Interviewer: A cysteine on one of the target's strands sits in this site, near a helical face that mixes greasy and charged side chains. The target is immunity protein 8 of a polymorphic toxin system from Pseudomonadota, possibly just one domain of it, and the binder is a nanobody, numbered sequentially along its chain.

Target: MNLHLCIGLTDKLGSDNFELYVCTPEWLNKAIWEPRWGRHLLIVREYDLLLIEEFIRSYIEKCDGQDWNAIVAKLARMFAWEFEDYQA

Starting nanobody: QVQLVESGGGLVQAGASLRLSCAASGSTFGIFTISMGWYRQAPGKQRELVAAISIGDDYTNYADSVKGRFTISRDRAKNMVYLQMNSLKPEDTAVYYCNFRILSSGRLQDSWGQGTQVTVSS

Structure prediction before any mutation:
């Protein structure tokens, strides 16, 4: 189950786009045959939609900073940010 | 919540092409989208799936009646979804609705646009 997230400053024009890939250990065991980096994965035992939503929103709320760039730096630790490679 | 706005509909002759676009607007803060798609409804018929695209892996699913003629795509940066409709037939005449499937309040919910009319004359 994969999510597209729009995250921005409250009541401002525009937001940035992020993606998050939600999977189970069972799915990973069946799907992964070659080494690959586990970037932007949220690993869950089962697809509990309420728990997944609450976990994601709780992390977003912890991402604070003096400006948007500082906040995005924290968001991009867990979410695939649309501009990630541009500013790397 | 999210507002979906379709564009690109119109009246065309059989065999022509159209490209539908759908943009998400309004308050999008904290909206978690899992898939985007297009549905259509002809007069007196039920709304039916035309095409859908899953987020991340971009897996596509098409109704049998449009396979090979229609292509769904999206723009990740603009949060938009498109439907390229080629080789249009009179039976494709319908109101086309954009759909976003969203995770909200611990459940999957469908968000719908107002629809755009596509009319294909013989």
């Amino acid at each position: 189950m994969n999510l597209h997230l729009c995250i921005g400053l409250t009541d401002k024009l525009g937001s940035d786009n992020f993606e998050l890939y939600v999977c189970t250990p069972e799915w990973l065991n069946k799907a992964i045959w070659e080494p690959r980096w586990g970037r932007h994965l949220l690993i869950v035992r089962e697809y509990d939609l309420l728990l997944i939503e609450e976990f994601i929103r709780s992390y977003i709320e912890k991402c604070d900073g003096q400006d948007w760039n500082a906040i995005v730096a924290k968001l991009a630790r867990m979410f695939a940010w649309e501009f990630e490679d541009y500013q790397a | 919540q999210v507002q979906l706005v379709e564009s690109g509909g119109g009246l065309v002759q059989a065999g022509a092409s159209l490209r539908l676009s759908c943009a998400a607007s309004g308050s999008t803060f904290g909206i978690f989208t899992i898939s985007m798609g297009w549905y259509r409804q002809a007069p007196g018929k039920q709304r039916e799936l035309v095409a859908a695209i899953s987020i991340g892996d971009d897996y596509t699913n098409y109704a049998d009646s449009v396979k090979g003629r229609f292509t769904i795509s999206r723009d990740r940066a603009k949060n938009m979804v498109y439907l390229q409709m080629n080789s249009l037939k009179p039976e494709d005449t319908a109101v086309y609705y954009c759909n976003f499937r969203i995770l909200s309040s611990g459940r999957l919910q469908d968000s719908w646009g107002q629809g755009t009319q596509v009319t294909v004359s013989s």

What is the evidence?

Designer: Every structure and outcome is a prediction, with no measured affinity behind it. Each round is compared with the reference, the best design so far.

Interviewer: Round one makes p.Thr28Val and p.Gly106Lys. What do the old residues touch?

Designer: The binder's Thr28, in CDR1, rests on target Cys6 and hydrogen-bonds to Ser15. In CDR3, the Gly106 backbone bonds to target Glu53. The variant ranks far worse, with no reliable pose, so the opposite charges of lysine and Glu53 are evidently not enough.

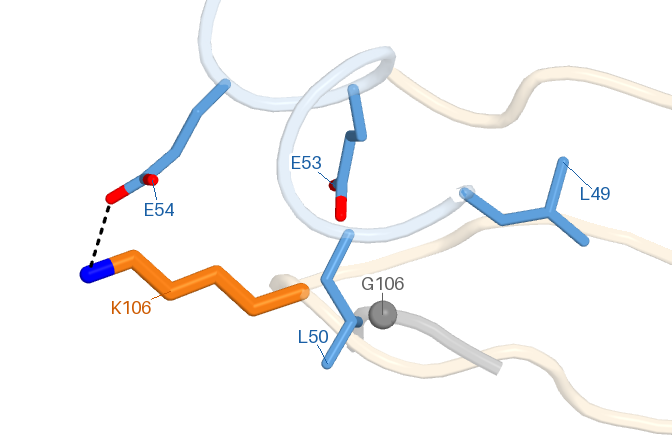
The p.Gly106Lys edit near Leu50 and Glu53, with old side chains gray, new ones orange and target residues blue. Dashes in these pictures mark polar contacts in a single prediction; only those that persist from model to model count as bonds in the text.

Interviewer: What about p.Phe29Ala with p.Phe32Tyr?

Designer: Both are in CDR1. Phe29 lies against target Gly8, and Phe32 nestles among Leu5, Glu53, Ile56, Arg57 and Ile60, between strand and helix. This ranks far worse and cannot be placed confidently. Burying tyrosine's hydroxyl may be costly, though alanine also gives up surface.

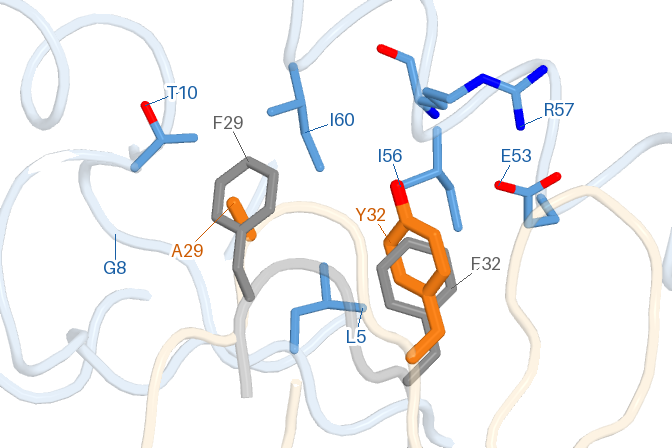
The p.Phe29Ala and p.Phe32Tyr edits near target Gly8, Leu5 and Ile56.

Interviewer: And p.Phe32Leu with p.Ser105Leu?

Designer: Phe32 fills that pocket, while CDR3's Ser105 makes a backbone hydrogen bond to target Glu53. The pair ranks worse, its pose uncertain. Leucine may fill the pocket less well than a flat ring.

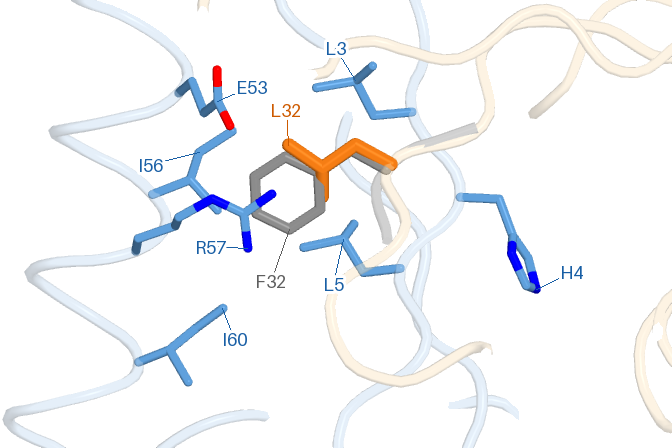
The p.Phe32Leu edit beside target Leu5, Ile56 and Ile60.

Interviewer: Round four tries p.Thr28Leu and p.Phe32Trp.

Designer: These replace the residue touching target Cys6 and Ser15, and the pocket ring. The result ranks far worse, without a dependable pose. Tryptophan may be too bulky.

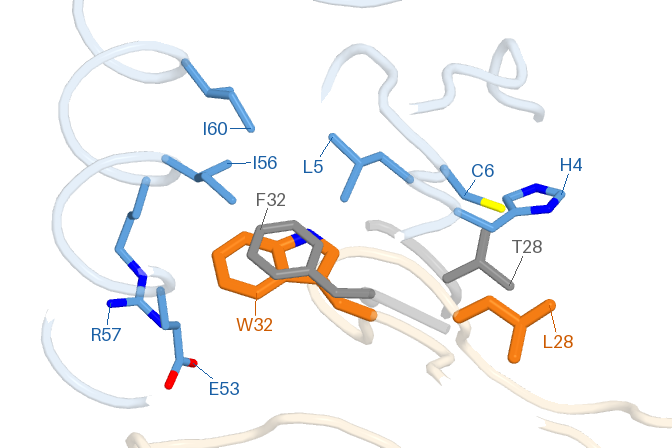
The p.Thr28Leu and p.Phe32Trp edits near target Cys6, Leu5 and Ile56.

Interviewer: How do p.Ser104Thr and p.Gly106Thr fare?

Designer: In CDR3, Ser104 grazes target Glu53 and Gly106 bonds to it. They rank far worse, and no clear pose emerges. Branched side chains might disfavor the loop shape that presents backbone to the glutamate.

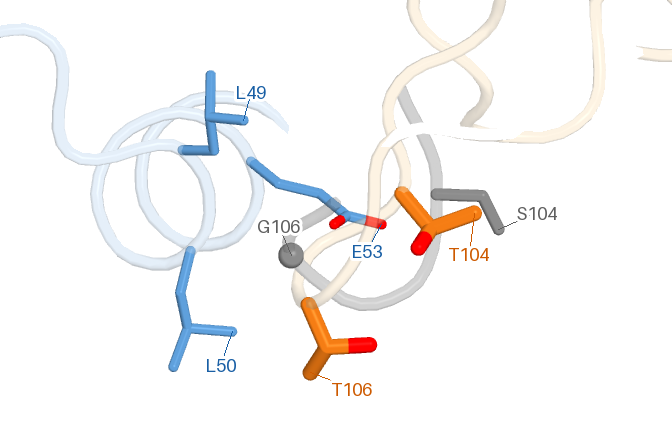
The p.Ser104Thr and p.Gly106Thr edits, laid onto the earlier pose, near target Leu49, Leu50 and Glu53.

Interviewer: Then p.Phe32Glu with p.Gly106Tyr?

Designer: Both old residues contact target Glu53, Phe32 from within the pocket. Far worse is how this ranks, with placement unresolved. A carboxylate probably suits neither the greasy lining nor the neighboring acid, although losing glycine could also matter.

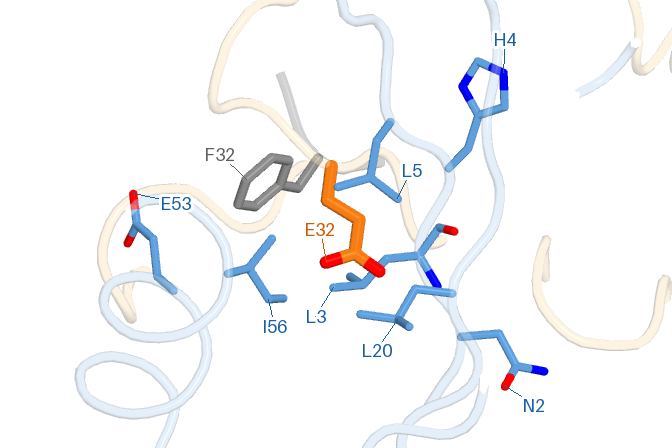
The p.Phe32Glu edit, laid onto the earlier pose, near target Leu5, Glu53 and Ile56.

Interviewer: Round seven pairs p.Ile55Ser with p.Leu108Tyr.

Designer: CDR2's Ile55 covers target Asn2, Leu3, His4 and Glu19, with a backbone bond to Asn2. CDR3's Leu108 leans on Leu49. The design ranks far worse and has no trustworthy pose. Serine likely leaves the strands uncovered, and tyrosine may fit poorly.

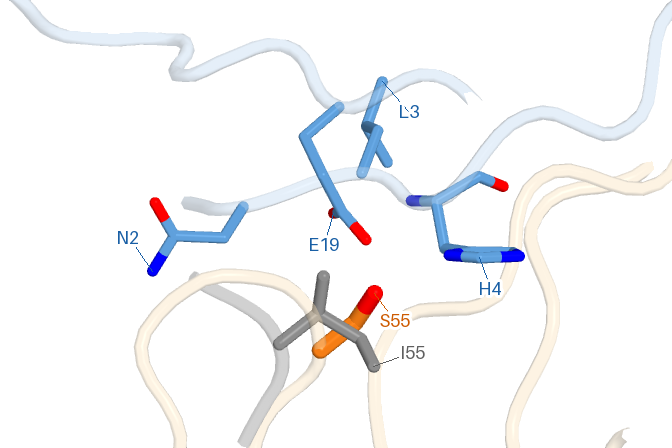
The p.Ile55Ser edit beside target Asn2, Leu3, His4 and Glu19.

Interviewer: What of p.Gly56Arg with p.Leu108Ile?

Designer: Gly56, in CDR2, only brushes target Asn2, Glu19 and Tyr21, while Leu108 meets Leu49. It ranks worse. With the pose in doubt, I cannot tell whether arginine crowds the site or isoleucine packs less well.

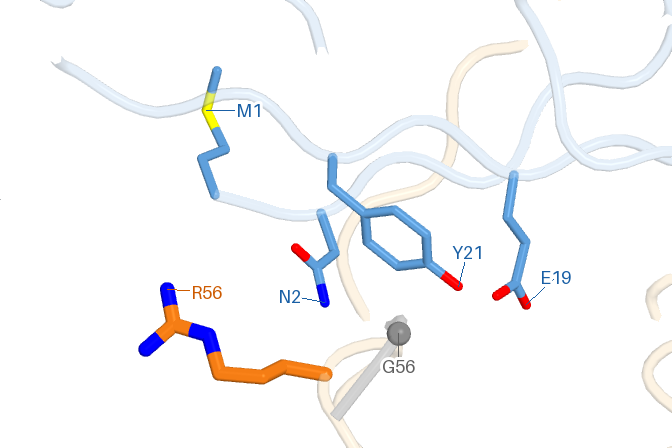
The p.Gly56Arg edit near target Asn2, Glu19 and Tyr21.

Interviewer: And p.Gly30Glu with p.Leu103Ser?

Designer: CDR1's Gly30 uses its backbone to bond with target Arg57 and the Cys6 backbone. CDR3's Leu103 sits against Leu49 and Glu53. Together the edits rank far worse, yielding no credible pose. Glutamate may lack room, and serine sheds hydrophobic surface.

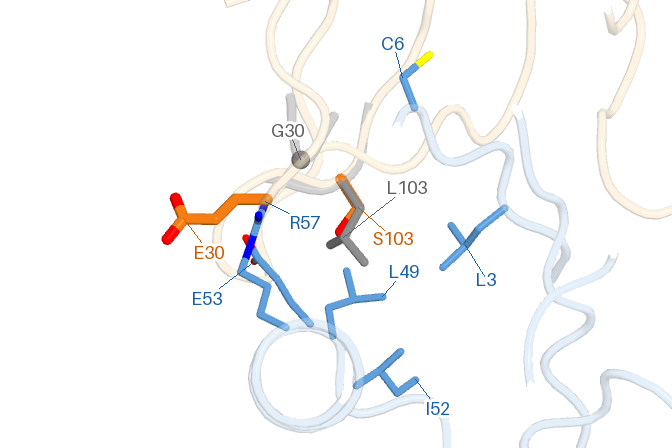
The p.Gly30Glu and p.Leu103Ser edits, laid onto the earlier pose, near target Cys6, Arg57 and Leu49.

Interviewer: Round ten makes p.Thr28Ile and p.Ile31Leu.

Designer: Thr28 touches target Cys6 and Ser15, and Ile31, also in CDR1, pairs backbone to backbone with Cys6. This ranks better and becomes the reference, carrying both edits forward. Ile28 loses the hydrogen bond and just skims those residues. Leu31 keeps the backbone pairing and adds packing on Cys6, whose nonpolar side chain suits leucine. That may explain the gain, though neither edit is tested alone.

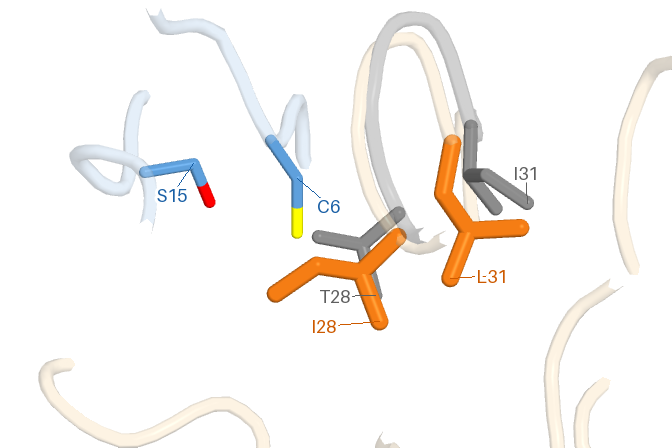
The p.Thr28Ile and p.Ile31Leu edits beside target Cys6 and Ser15.

Interviewer: What happens with p.Leu31Ile and p.Leu103Ile?

Designer: Leu31 holds target Cys6, and Leu103 now touches Leu3 as well as Leu49 and Glu53. The variant ranks far worse. Ile31 only grazes His4, Leu5 and Cys6, while Ile103 contacts Met1 and Leu49. Gly30 loses its Cys6 bond, Phe32 its contact with Ile60, and the binder's Ile34 its contact with Leu3. Branching nearer the backbone may shift the whole fit.

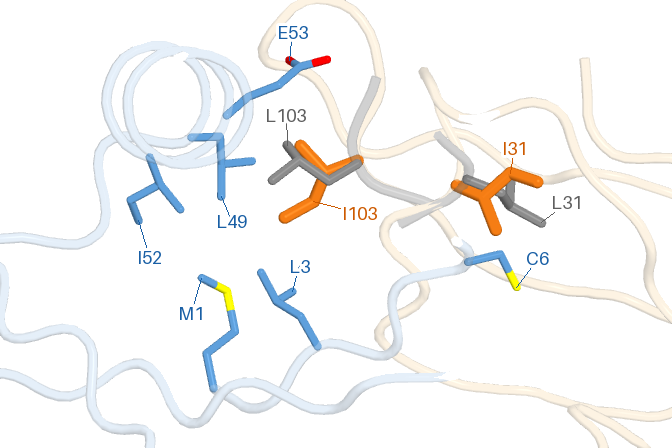
The p.Leu31Ile and p.Leu103Ile edits near target Cys6, Leu3 and Leu49.

Interviewer: And p.Ile28Ser with p.Leu103Ile?

Designer: Ile28 lightly touches target Cys6 and Ser15, and Leu103 spans Leu3, Leu49 and Glu53. This too ranks far worse, with no settled pose to show which edit is responsible.

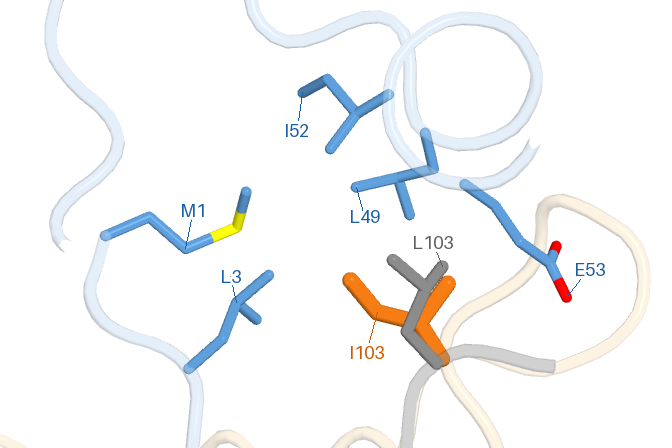
The p.Leu103Ile edit near target Leu3, Leu49 and Glu53.

Interviewer: Round thirteen combines p.Phe29Leu with p.Leu103Ile.

Designer: In this reference Phe29 lies on target Gly8, Gly14 and Ser15, and Leu103 bridges strand and helix. The combination ranks worse. Leu29 touches Gly8 and Thr10, Ile103 trades Leu3 for Met1, and Leu31 stops packing on Cys6. Every Ile103 variant falls behind, which suggests leucine's shape matters there.

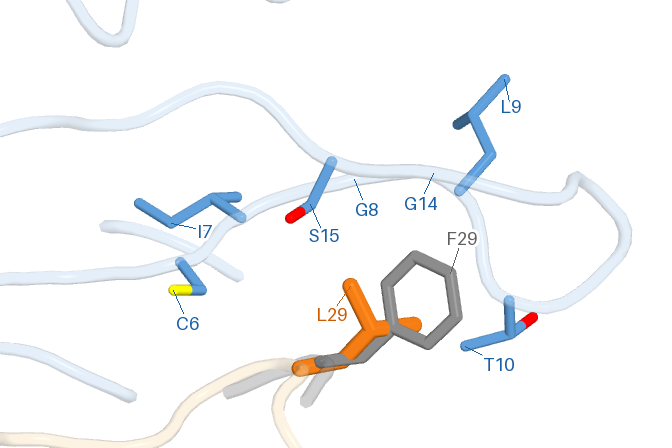
The p.Phe29Leu edit near target Gly8, Thr10, Gly14 and Ser15.

Interviewer: How about p.Phe32Trp with p.Gly106Thr?

Designer: Phe32 occupies the pocket and Gly106 bonds to target Glu53. As in earlier rounds containing either edit, the design ranks far worse. No pose is convincing, and crowding at either spot is plausible.

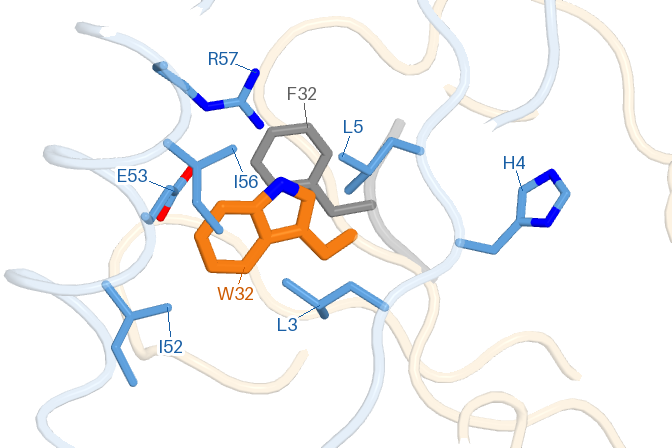
The p.Phe32Trp edit, laid onto the earlier pose, near target Leu5, Glu53 and Ile56.

Interviewer: And p.Phe32Trp with p.Gly56Gln?

Designer: The pocket ring changes along with the glycine skirting target Asn2, Glu19 and Tyr21. It ranks far worse, again without reliable placement. Tryptophan's poor showing with different partners hints at limited room.

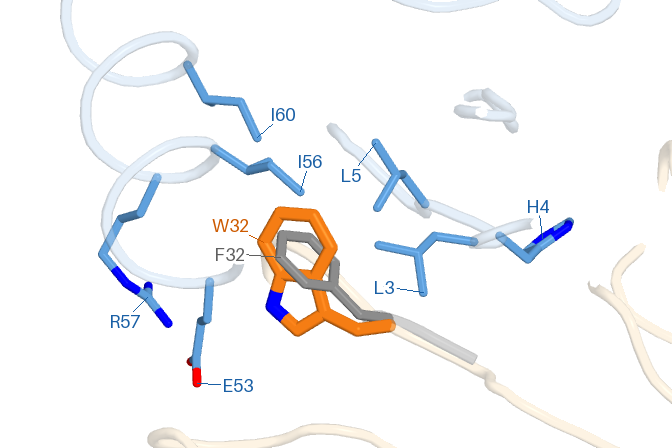
The p.Phe32Trp edit among target Leu5, Ile56, Arg57 and Ile60.

Interviewer: Round sixteen has p.Ile28His and p.Ser105Asn.

Designer: Ile28 skims target Cys6 and Ser15, and the Ser105 backbone bonds to Glu53. These rank far worse and leave the pose undetermined. The old contacts offer no clear explanation.

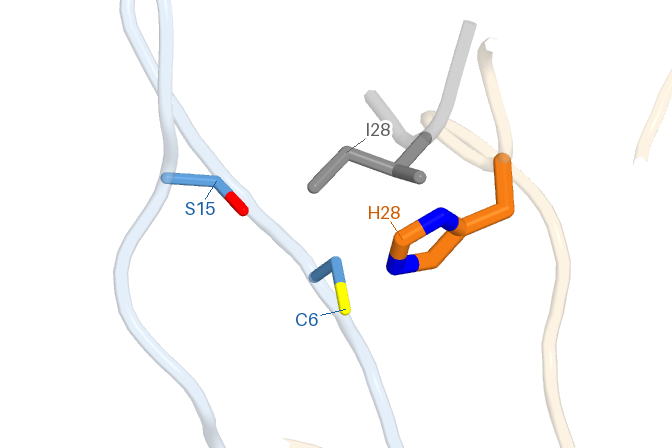
The p.Ile28His edit beside target Cys6 and Ser15.

Interviewer: What about p.Phe29Tyr with p.Gly30Phe?

Designer: Phe29 covers the target's Gly8, Gly14 and Ser15, while Gly30 bonds to Cys6 and Arg57. The pair ranks far worse, with no firm pose. As with glutamate, a side chain at 30 may obstruct the backbone's close approach.

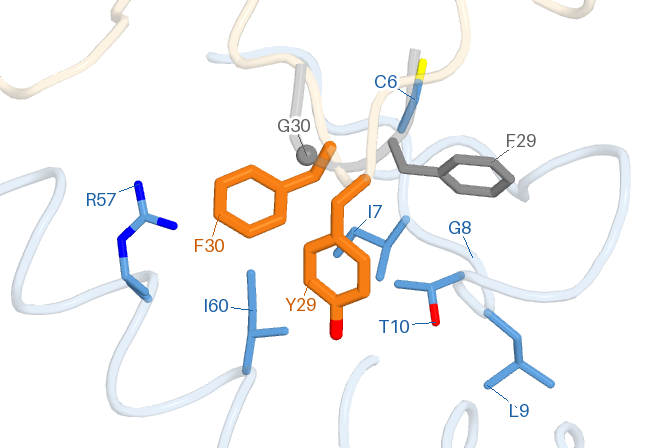
The p.Phe29Tyr and p.Gly30Phe edits near target Cys6, Gly8 and Arg57.

Interviewer: And p.Phe29Val with p.Ser54Gly?

Designer: Phe29 has those same loop contacts, and CDR2's Ser54 makes no consistent contact with the target. This ranks better, and both edits enter the reference. Val29 keeps only Gly8, and Gly54 stays out of steady contact, so contacts do not explain the gain. Either edit might ease a loop into position.

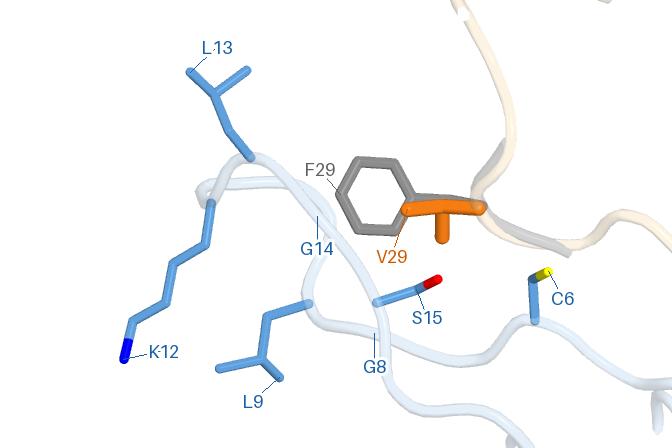
The p.Phe29Val edit near target Gly8, Gly14 and Ser15.

Interviewer: Which design comes out best overall?

Designer: That one, with p.Thr28Ile, p.Phe29Val, p.Ile31Leu and p.Ser54Gly. It ranks far better than the start, and its predicted interface is moderately confident.

Final nanobody: QVQLVESGGGLVQAGASLRLSCAASGSIVGLFTISMGWYRQAPGKQRELVAAIGIGDDYTNYADSVKGRFTISRDRAKNMVYLQMNSLKPEDTAVYYCNFRILSSGRLQDSWGQGTQVTVSS

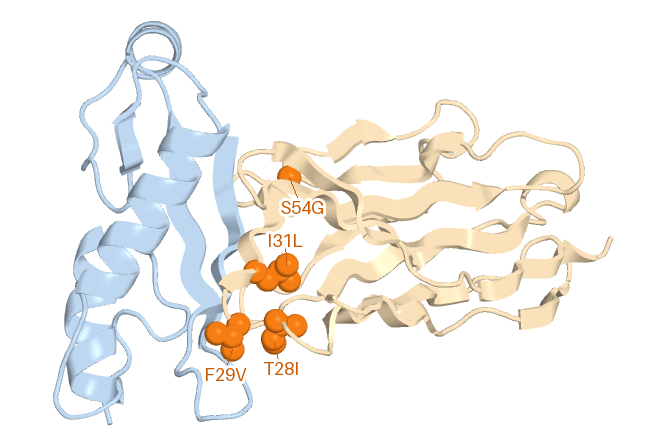
The final complex, with the target pale blue, the binder pale orange and side chains differing from the start as orange spheres.

Interviewer: So what does this target want?

Designer: The predictions favor a CDR1 that pairs with the target's strand, Gly30 and Leu31 bonding to the Cys6 backbone and Thr33 to that of His4. They favor leucine at 31 against Cys6, phenylalanine at 32 between strand and helix, and leucine at 103 across Leu3, Leu49 and Glu53. Hydrophobic Ile34, Ile55 and Leu108 extend the packing, small residues at 105 and 106 offer backbone to Glu53, and framework Arg74 forms a salt bridge with target Glu19. Positions 28 and 29 accept isoleucine and valine.

They disfavor replacing Phe32, adding side chains at Gly30, Gly56 or Gly106, and putting isoleucine or serine at 103. Because the edits come in pairs, these preferences remain inferences.